Substitutions in a minibinder designed against flavin-dependent thymidylate synthase

The target was flavin-dependent thymidylate synthase from Campylobacterales.

Target sequence: MEVICKHYTPLDIASQAIRTCWQSFEYSDDGGCKDKELIHRVGNIFRHSSTLEHLYYNFEIKGLSRGALQELSRHRIASLSVKSSRYTLRELKEVESFLPLNETNLERAKEFLVFVDNEKVNAMSVLALENLRILLSEHNIKNDLAKYAMPESYKTHLAYSINARSLQNFLTLRSSNKALKEMQDLAKALFDALPGEHQYLFEDCLKH

Starting binder sequence: SEEEETNRRIKELIDKLIEQAADNEDKGKKPSFQGMLIGFMTKLQKALDNPEKLKEILEKYERYYDEVANS

The two are predicted to dock like this:
């Protein structure tokens, strides 16, 4: 799995908004504001503000399984742009058979499939990949029909657009050991792809 | 009290971060203070009524500030 942060909102505007808010309350107070009261007022404003919702990230995600992509699509406050299966299935028309299921052919299959920690599941996924290859290369079945034979482990490629608040929620939820392992890996990869100065906004989200 | 001292230190750190973020022109090396300011404020807002959590957040961000300020 490969994740790249292709574009992100610079922090300047959010930083300036915090400065303006903090200084405004510091100066507009009647000269008797306690430190606790100032912190509480500004903190509450930012709790209800859209500051984090205006910080956006555009990620490129390569090698996420179709199964994990379906899980990702359930995070509704994000935008997905998935490379069409019509284009991805072209890659199978000119590849050699994945049979027999030897070490070499299993390694070749990893270019197309996400493998899991179970040899029997991986073997069945590669057999499904081989059947899909036969449909496309030997029977010339149209991609719109052949895609119904795609295994859940087939790799996808997508653009993923998400704001900072939604990303916090995603990382908190999906870095848990209760989440699907591939989703835990995605959460870590998204965090690692962030610019270093942005990681301060998300570091507690991966704490388990 | 300890809570009053914690709140005073929180205000002091915010003031320092604001000053550093305002002076920051190097996007590659200096944006850390901008990220620290935003990160600190967003964590504080989640812990406003929990003095022990506020102290934990404060001590962590005081360390982050010192690490970048001394680098």
């Amino acid at each position: 799995m490969e994740v790249i942060c292709k574009h992100y909102t610079p922090l300047d505007i959010a930083s300036q908004a915090i400065r303006t808010c903090w200084q405004s309350f510091e100066y507009s107070d009647d000269g008797g504001c306690k430190d606790k009261e100032l912190i509480h007022r500004v903190g509450n404003i930012f709790r209800h503000s859209s500051t984090l919702e205006h910080l956006y990230y555009n990620f490129e995600i390569k090698g996420l399984s179709r199964g994990a992509l379906q899980e990702l699509s359930r995070h509704r406050i994000a935008s997905l742009s998935v490379k069409s299966s019509r284009y991805t299935l072209r890659e199978l028309k000119e590849v050699e058979s994945f049979l027999p299921l030897n070490e070499t052919n299993l390694e070749r299959a990893k270019e197309f499939l996400v493998f899991v920690d179970n040899e029997k599941v991986n073997a069945m996924s590669v057999l499904a990949l081989e059947n899909l290859r036969i449909l496309l290369s030997e029977h010339n079945i149209k991609n719109d029909l052949a895609k119904y034979a795609m295994p859940e482990s087939y790799k996808t490629h997508l653009a993923y657009s998400i704001n900072a608040r939604s990303l916090q929620n995603f990382l908190t939820l999906r870095s848990s050991n209760k989440a699907l392992k591939e989703m835990q890996d995605l959460a870590k990869a998204l965090f690692d792809a962030l610019p270093g100065e942005h990681q301060y906004l998300f570091e507690d989200c991966l704490k388990h | 009290s300890e809570e009053e001292e914690t709140n005073r230190r929180i205000k002091e750190l915010i003031d320092k971060l604001i000053e550093q973020a305002a002076d920051n022109e190097d996007k590659g090396k200096k944006p850390s203070f901008q990220g620290m300011l935003i990160g600190f404020m967003t964590k504080l807002q989640k812990a406003l009524d929990n003095p022990e959590k506020l102290k934990e957040i404060l001590e962590k961000y005081e360390r982050y500030y010192d690490e970048v300020a001394n680098s």

All structures and binding effects described here were predicted computationally and are not experimental findings.

The binder with p.Gly35Val was predicted to bind less avidly than the starting design, which remained the parent sequence. Gly35, in binder helix 2, had only grazed target Leu11, Glu197, Tyr200 and Leu201. Valine pressed against the first three, while binder Met36 and Lys43 lost their contacts with target Tyr200. The branched side chain may have held the helix away from this surface.

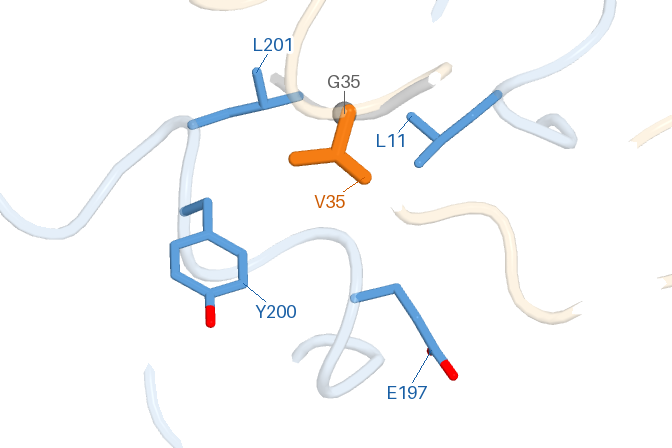
Binder p.Gly35Val, with the old side chain in gray, the new one in orange, and target Leu11, Glu197, Tyr200 and Leu201 in blue. Here and below, any dashes link polar atoms that lie close in one sampled model; the text goes by what most predictions agree on, which may be fewer bonds.

Following p.Lys11Phe/p.Gly35Ala, the modelled complex was less stable than that of the parent sequence. Phe11, in binder helix 1, kept the contact with target Trp22 and added Leu38. Binder Ala35 lay against target Tyr200, whose backbone again lost its hydrogen bond to binder Lys43. This recurrence suggested little room at position 35, although the two substitutions were not separated.

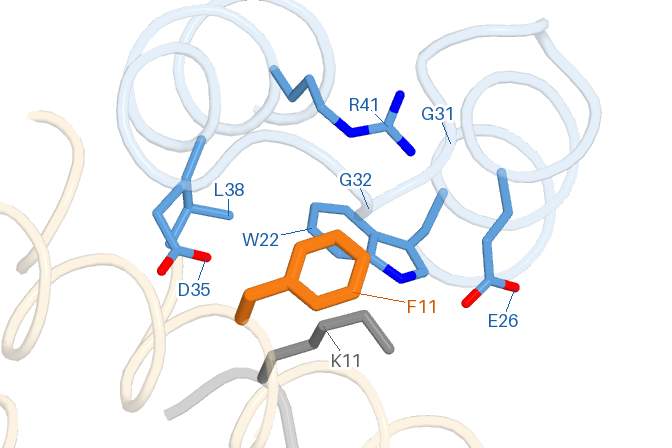
Binder p.Lys11Phe with target Trp22, Glu26, Asp35 and Leu38.

In the computational screen, p.Gln34Tyr/p.Ile38Tyr was predicted to weaken binding greatly. In binder helix 2, position 34 exchanged a hydrogen bond to target Asp12 for one to Arg19. Binder Ile38 had occupied a largely nonpolar patch of target Leu11, Ala14, Ser15, Ile18 and Leu201, and tyrosine also reached Phe46, Leu52 and Leu55. Binder Ala22 and Pro31 lost their contacts, however, so the rings may have fitted only by displacing the binder.

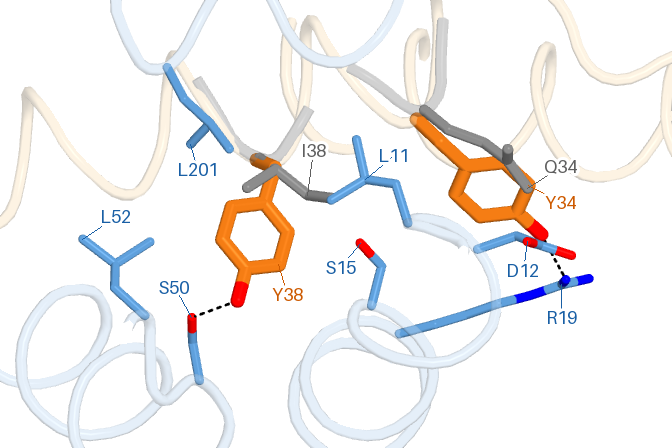
Binder p.Gln34Tyr/p.Ile38Tyr with target Leu11, Asp12, Ser15, Arg19 and Leu52.

With p.Leu37Ser, the complex was expected to form less readily. Leu37, in binder helix 2, had rested on target Ile18 and Arg19, whereas serine made only marginal contact with target Ser15 and Ile18. The short polar side chain probably left uncovered a surface that leucine had buried.

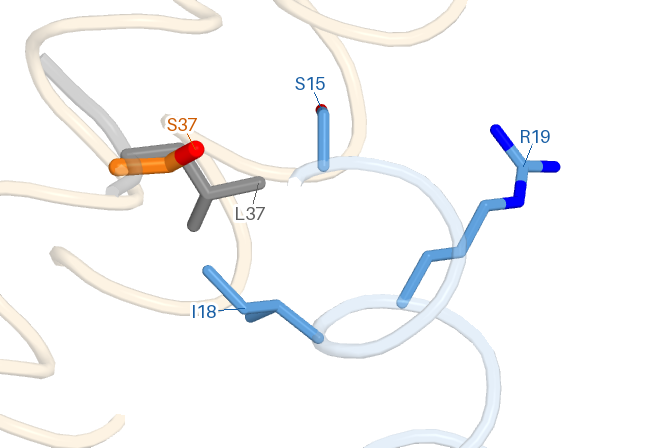
Binder p.Leu37Ser with target Ser15, Ile18 and Arg19.

When p.Ile18Asp/p.Gln45Trp/p.Lys60Asn was made, predicted binding was much poorer, and the binder could not be placed reliably. In the parent sequence, binder Ile18 (helix 1) lay on target Arg19 and Trp22, binder Gln45 (helix 2) met target Phe46, and binder Lys60 (helix 3) formed salt bridges with target Glu203 and Asp204. Charge at a packing position, added bulk and lost ion pairs were all plausible causes.

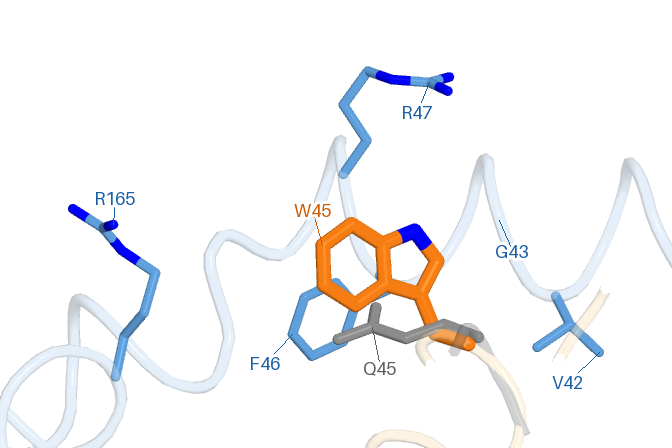
Binder p.Gln45Trp with target Val42, Gly43, Phe46 and Arg47.

Under p.Leu37Tyr/p.Lys46Arg, the computed interface became weaker. Binder Tyr37 still contacted target Ile18 but replaced leucine's packing against target Arg19 with a hydrogen bond to its backbone. Further along helix 2, arginine turned a faint contact with target Gln168 into a hydrogen bond, while approaching the positively charged target Arg165. Repulsion or poorer packing may have outweighed the new bonds.

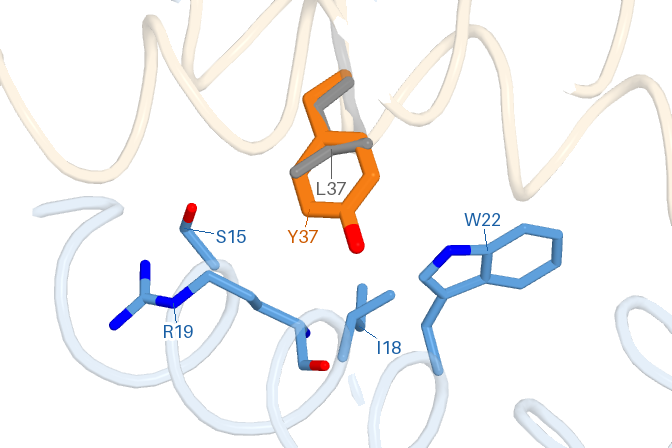
Binder p.Leu37Tyr with target Ser15, Ile18, Arg19 and Trp22.

The variant with p.Ala21Arg was expected to bind less avidly than the parent sequence. Ala21, in binder helix 1, had scarcely reached target Ser15 and Arg19. The new arginine lay against Arg19, bringing two positive charges together, and binder Ala22 lost its contact with that residue. Both repulsion and crowding could have contributed.

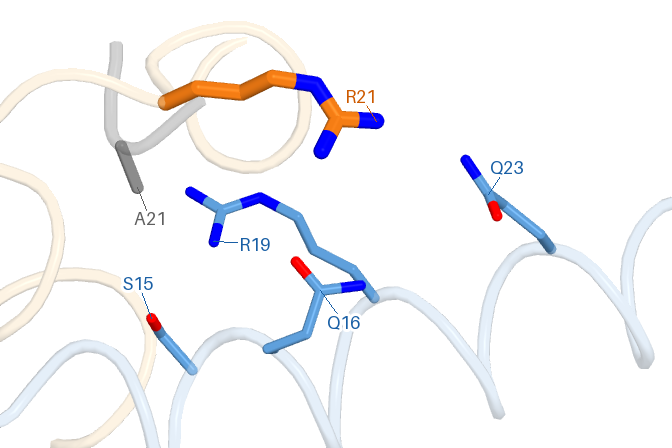
Binder p.Ala21Arg with target Ser15, Gln16, Arg19 and Gln23.

Following p.Ile38Glu, the complex was predicted to be far less stable, and no dependable binding geometry emerged. Isoleucine had sat among target Leu11, Ala14, Ser15, Ile18 and Leu201. A carboxylate there would have had to shed water with no positive partner in the patch, which probably explained the large effect of this single substitution.

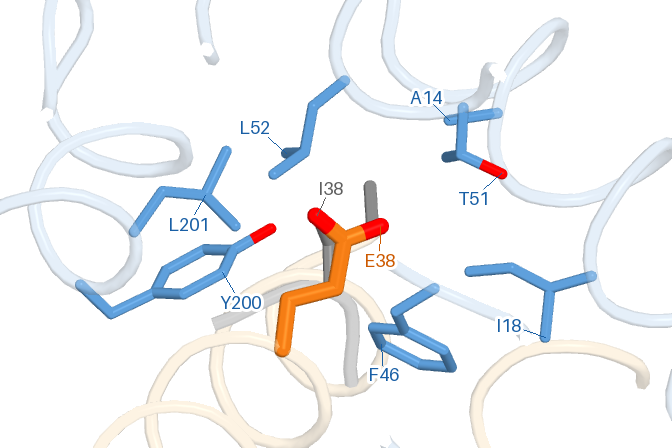
Binder p.Ile38Glu with target Ala14, Ile18, Phe46, Leu52 and Leu201.

In the screen, p.Ile10Met/p.Lys43Tyr/p.Lys60Tyr was predicted to weaken binding severely, leaving the arrangement of the complex uncertain. Ile10, in binder helix 1, had made no consistent target contact. Binder Lys43 and Lys60 had engaged the acidic target pair Glu203 and Asp204, with Lys43 also bonded to the backbone of target Tyr200. Removal of both positive charges was a likely cause, although no substitution was tested alone.

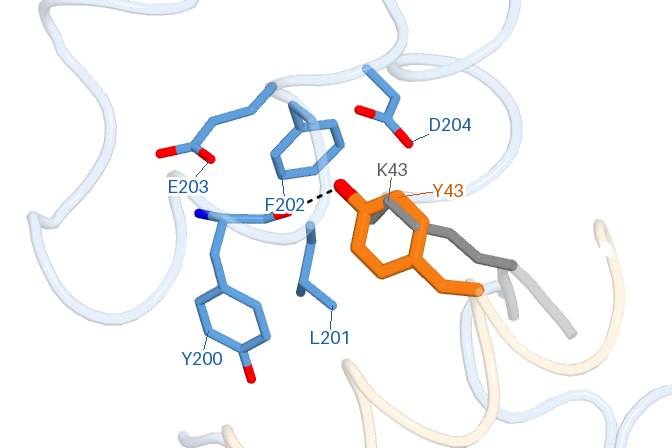
Binder p.Lys43Tyr with target Tyr200, Glu203 and Asp204.

With p.Leu48Ala/p.Tyr64Ile, the complex was predicted to form less readily. Shortening Leu48, in the binder loop after helix 2, removed most of its contact with target Ile39, which binder Leu54 now met. In helix 3, isoleucine preserved the packing against target Tyr200 but lost tyrosine's packing and hydrogen bond with target Glu203. Either loss could have accounted for the result.

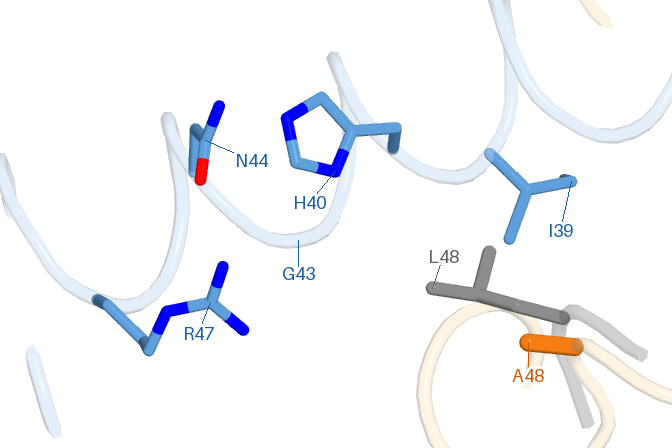
Binder p.Leu48Ala with target Ile39, His40, Gly43 and Asn44.

When p.Ser32Leu/p.Thr42Ser/p.Gln45Ser was made, computed binding was better, and this variant became the parent sequence. All three positions lay in binder helix 2. Leu32 contacted target Glu197, where serine had contacted Tyr200. Binder Thr42 had only skirted target Leu52 and Gln168, whereas serine met Phe46 and hydrogen-bonded to Gln168. Binder Ser45 retained glutamine's contact with target Phe46. The smaller side chains may have let the helix seat more closely there, but the gain could not be assigned to one substitution.

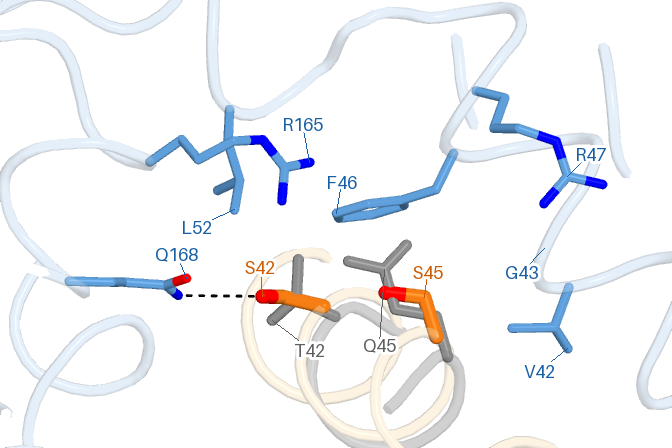
Binder p.Thr42Ser/p.Gln45Ser with target Phe46, Arg47, Leu52 and Gln168.

Under p.Ile38Val/p.Leu48Phe, the modelled interface became weaker than that of the new parent sequence. Valine kept target Ala14 and Leu201 and gained Ile18, but lost Leu11 and Thr51. In the binder loop, phenylalanine lay on target His40 in place of leucine's partners, Ile39 and Gly43. Both substitutions preserved nonpolar character, suggesting that size and shape mattered at one or both sites.

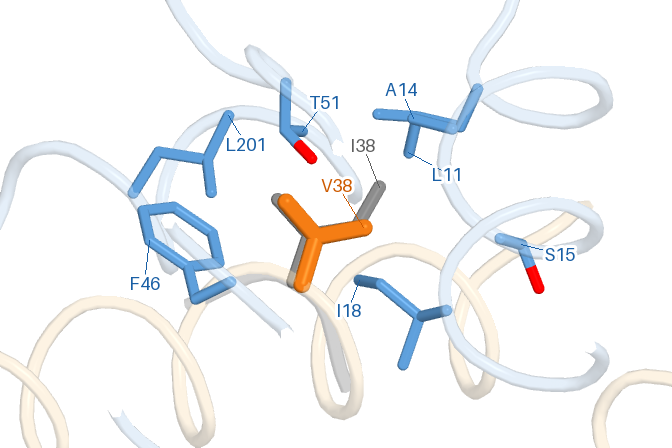
Binder p.Ile38Val with target Leu11, Ala14, Ile18, Thr51 and Leu201.

The binder with p.Glu4Ile/p.Lys11Gln/p.Leu32Arg was predicted to bind less avidly. Position 4 in helix 1, previously without a stable partner, only brushed target Asp35. Binder Gln11 contacted target Tyr27 and Leu38, hydrogen-bonding to the former, but gave up lysine's packing with target Trp22 and salt bridge to Glu26. Binder Arg32 hardly engaged target Glu197 despite their opposite charges. The new contacts apparently did not compensate for the old.

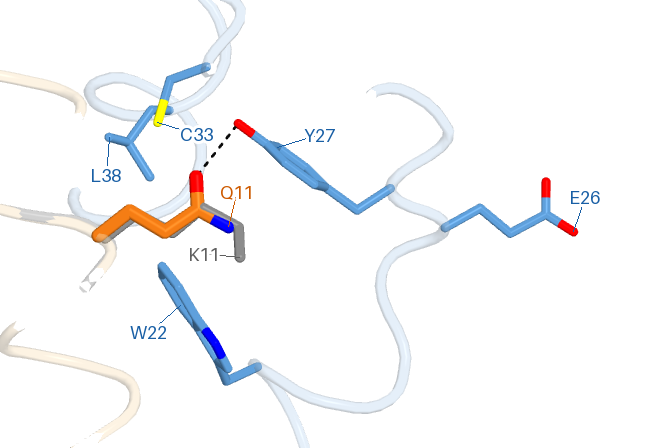
Binder p.Lys11Gln with target Trp22, Glu26, Tyr27 and Leu38.

Following p.Leu32Arg/p.Leu44Phe/p.Leu48Pro, the computed complex was less stable. Binder Arg32 again lost leucine's close contact with target Glu197, while Phe44, in binder helix 2, met target Val42 as leucine had. Proline lost the loop's hold on target Ile39 and Gly43 and may also have constrained the backbone. The contacts thus pointed to positions 32 and 48, without isolating either.

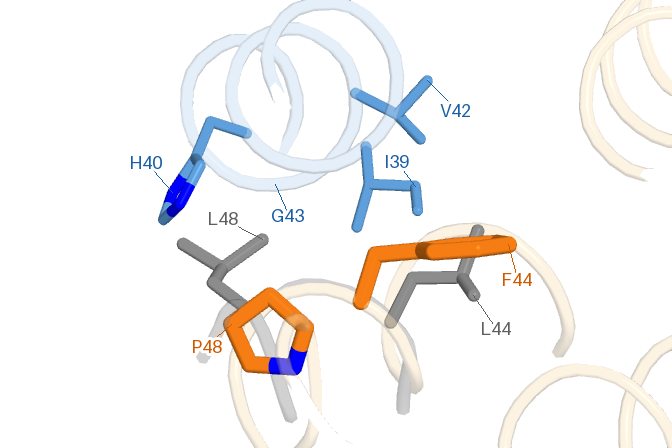
Binder p.Leu44Phe/p.Leu48Pro with target Ile39, His40, Val42 and Gly43.

In the screen, p.Ile18Val/p.Lys30His was predicted to strengthen binding, and both substitutions were carried forward. Valine maintained isoleucine's contacts with target Arg19 and Trp22, while histidine, early in helix 2, lost lysine's contact with target Glu197. These local changes did not explain the gain. A small shift of helix 1 was possible, since binder Glu3 gained a salt bridge to target Lys36, and binder Asn7 and Lys11 newly met target Lys36 and Asp35, respectively.

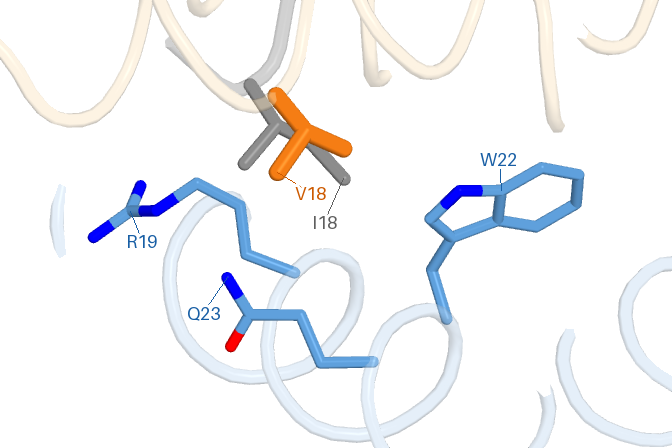
Binder p.Ile18Val with target Arg19, Trp22 and Gln23.

With p.Tyr64Gln, the complex was expected to form far less readily than with the updated parent sequence. Glutamine still touched target Tyr200 and hydrogen-bonded to Glu203, but no longer packed against the latter, and the recently gained helix 1 contacts disappeared. The local changes were modest for so large an effect. Tyrosine's broad, rigid ring may have supplied burial that a flexible polar side chain could not.

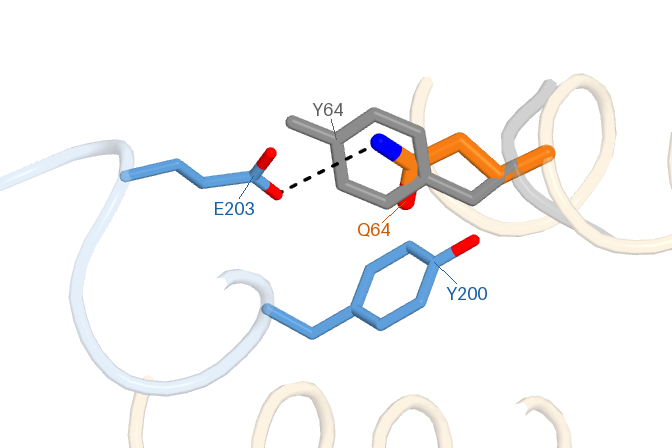
Binder p.Tyr64Gln with target Tyr200 and Glu203.

When p.Pro31Arg was made, predicted binding was better, and the substitution entered the parent sequence. Near the start of binder helix 2, arginine lay against target Glu197, as proline had. Target Asp204 switched its salt bridge from binder Lys60 to Lys43. An added positive charge may have suited this acidic region, although Arg31 formed no salt bridge of its own.

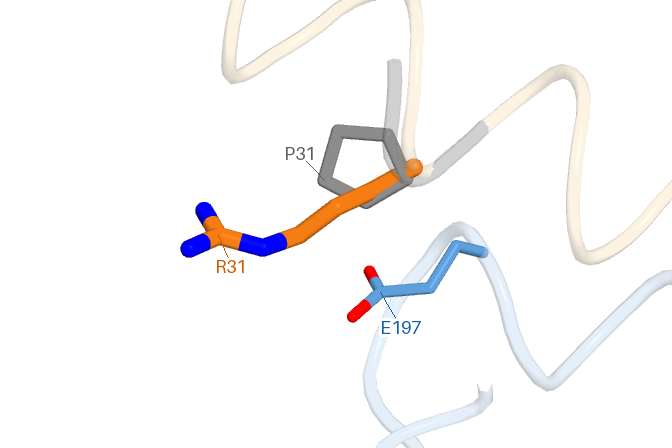
Binder p.Pro31Arg with target Glu197.

Under p.Leu48Ala, this time alone, the interface was predicted to become weaker. Binder Leu48 had by then covered target Ile39, His40, Gly43 and Asn44, with its backbone hydrogen-bonded to His40. Alanine retained only a glancing contact with Ile39. New packing by binder Met41, Leu44 and Ser45 did not compensate, suggesting that leucine anchored the loop.

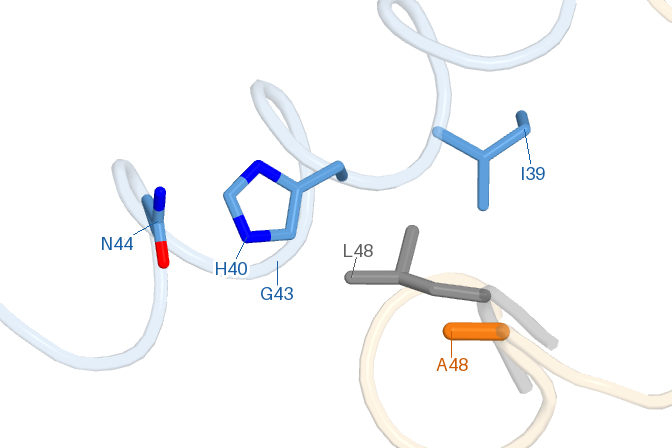
Binder p.Leu48Ala with target Ile39, His40, Gly43 and Asn44.

The best design overall carried p.Ile18Val/p.Lys30His/p.Pro31Arg/p.Ser32Leu/p.Thr42Ser/p.Gln45Ser. It was predicted to bind far better than the starting design, and its interface was modelled with confidence.

Final binder sequence: SEEEETNRRIKELIDKLVEQAADNEDKGKHRLFQGMLIGFMSKLSKALDNPEKLKEILEKYERYYDEVANS

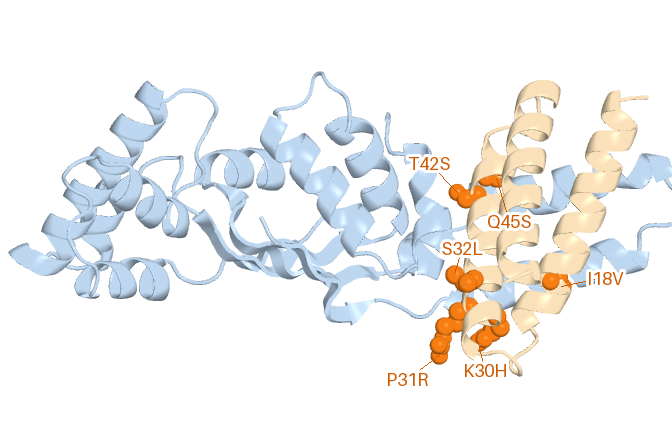
The final complex, with the target in pale blue, the binder in pale orange, and side chains that differ from the start as orange spheres.

Taken together, the predictions favored a nonpolar center on binder helix 2, with Leu37, Ile38 and Met41 against the surface formed by target Leu11, Ala14, Ile18, Val42, Phe46 and Leu201. Leucine at binder position 48 suited target Ile39 and its neighbors, and tyrosine at position 64 suited target Tyr200 and Glu203. Positive side chains at binder positions 31, 43 and 60 complemented target Glu197, Glu203 and Asp204. On helix 1, the favored design placed Lys11 by target Trp22 and Glu26, and a compact nonpolar Val18 by target Arg19 and Trp22. Support for that valine, for leucine at position 32 and for small serines at positions 42 and 45 came only from combined substitutions.

The predictions disfavored a negative charge at binder position 38, arginine at position 21 beside target Arg19, shortened side chains at positions 37 and 48, and loss of the ring at position 64. Variants that replaced Gly35 or introduced aromatic residues along helix 2 also fared worse, although most carried several substitutions. Additional contacts did not by themselves improve predicted binding, which appeared to depend more on matching the size and charge of each side chain to its site.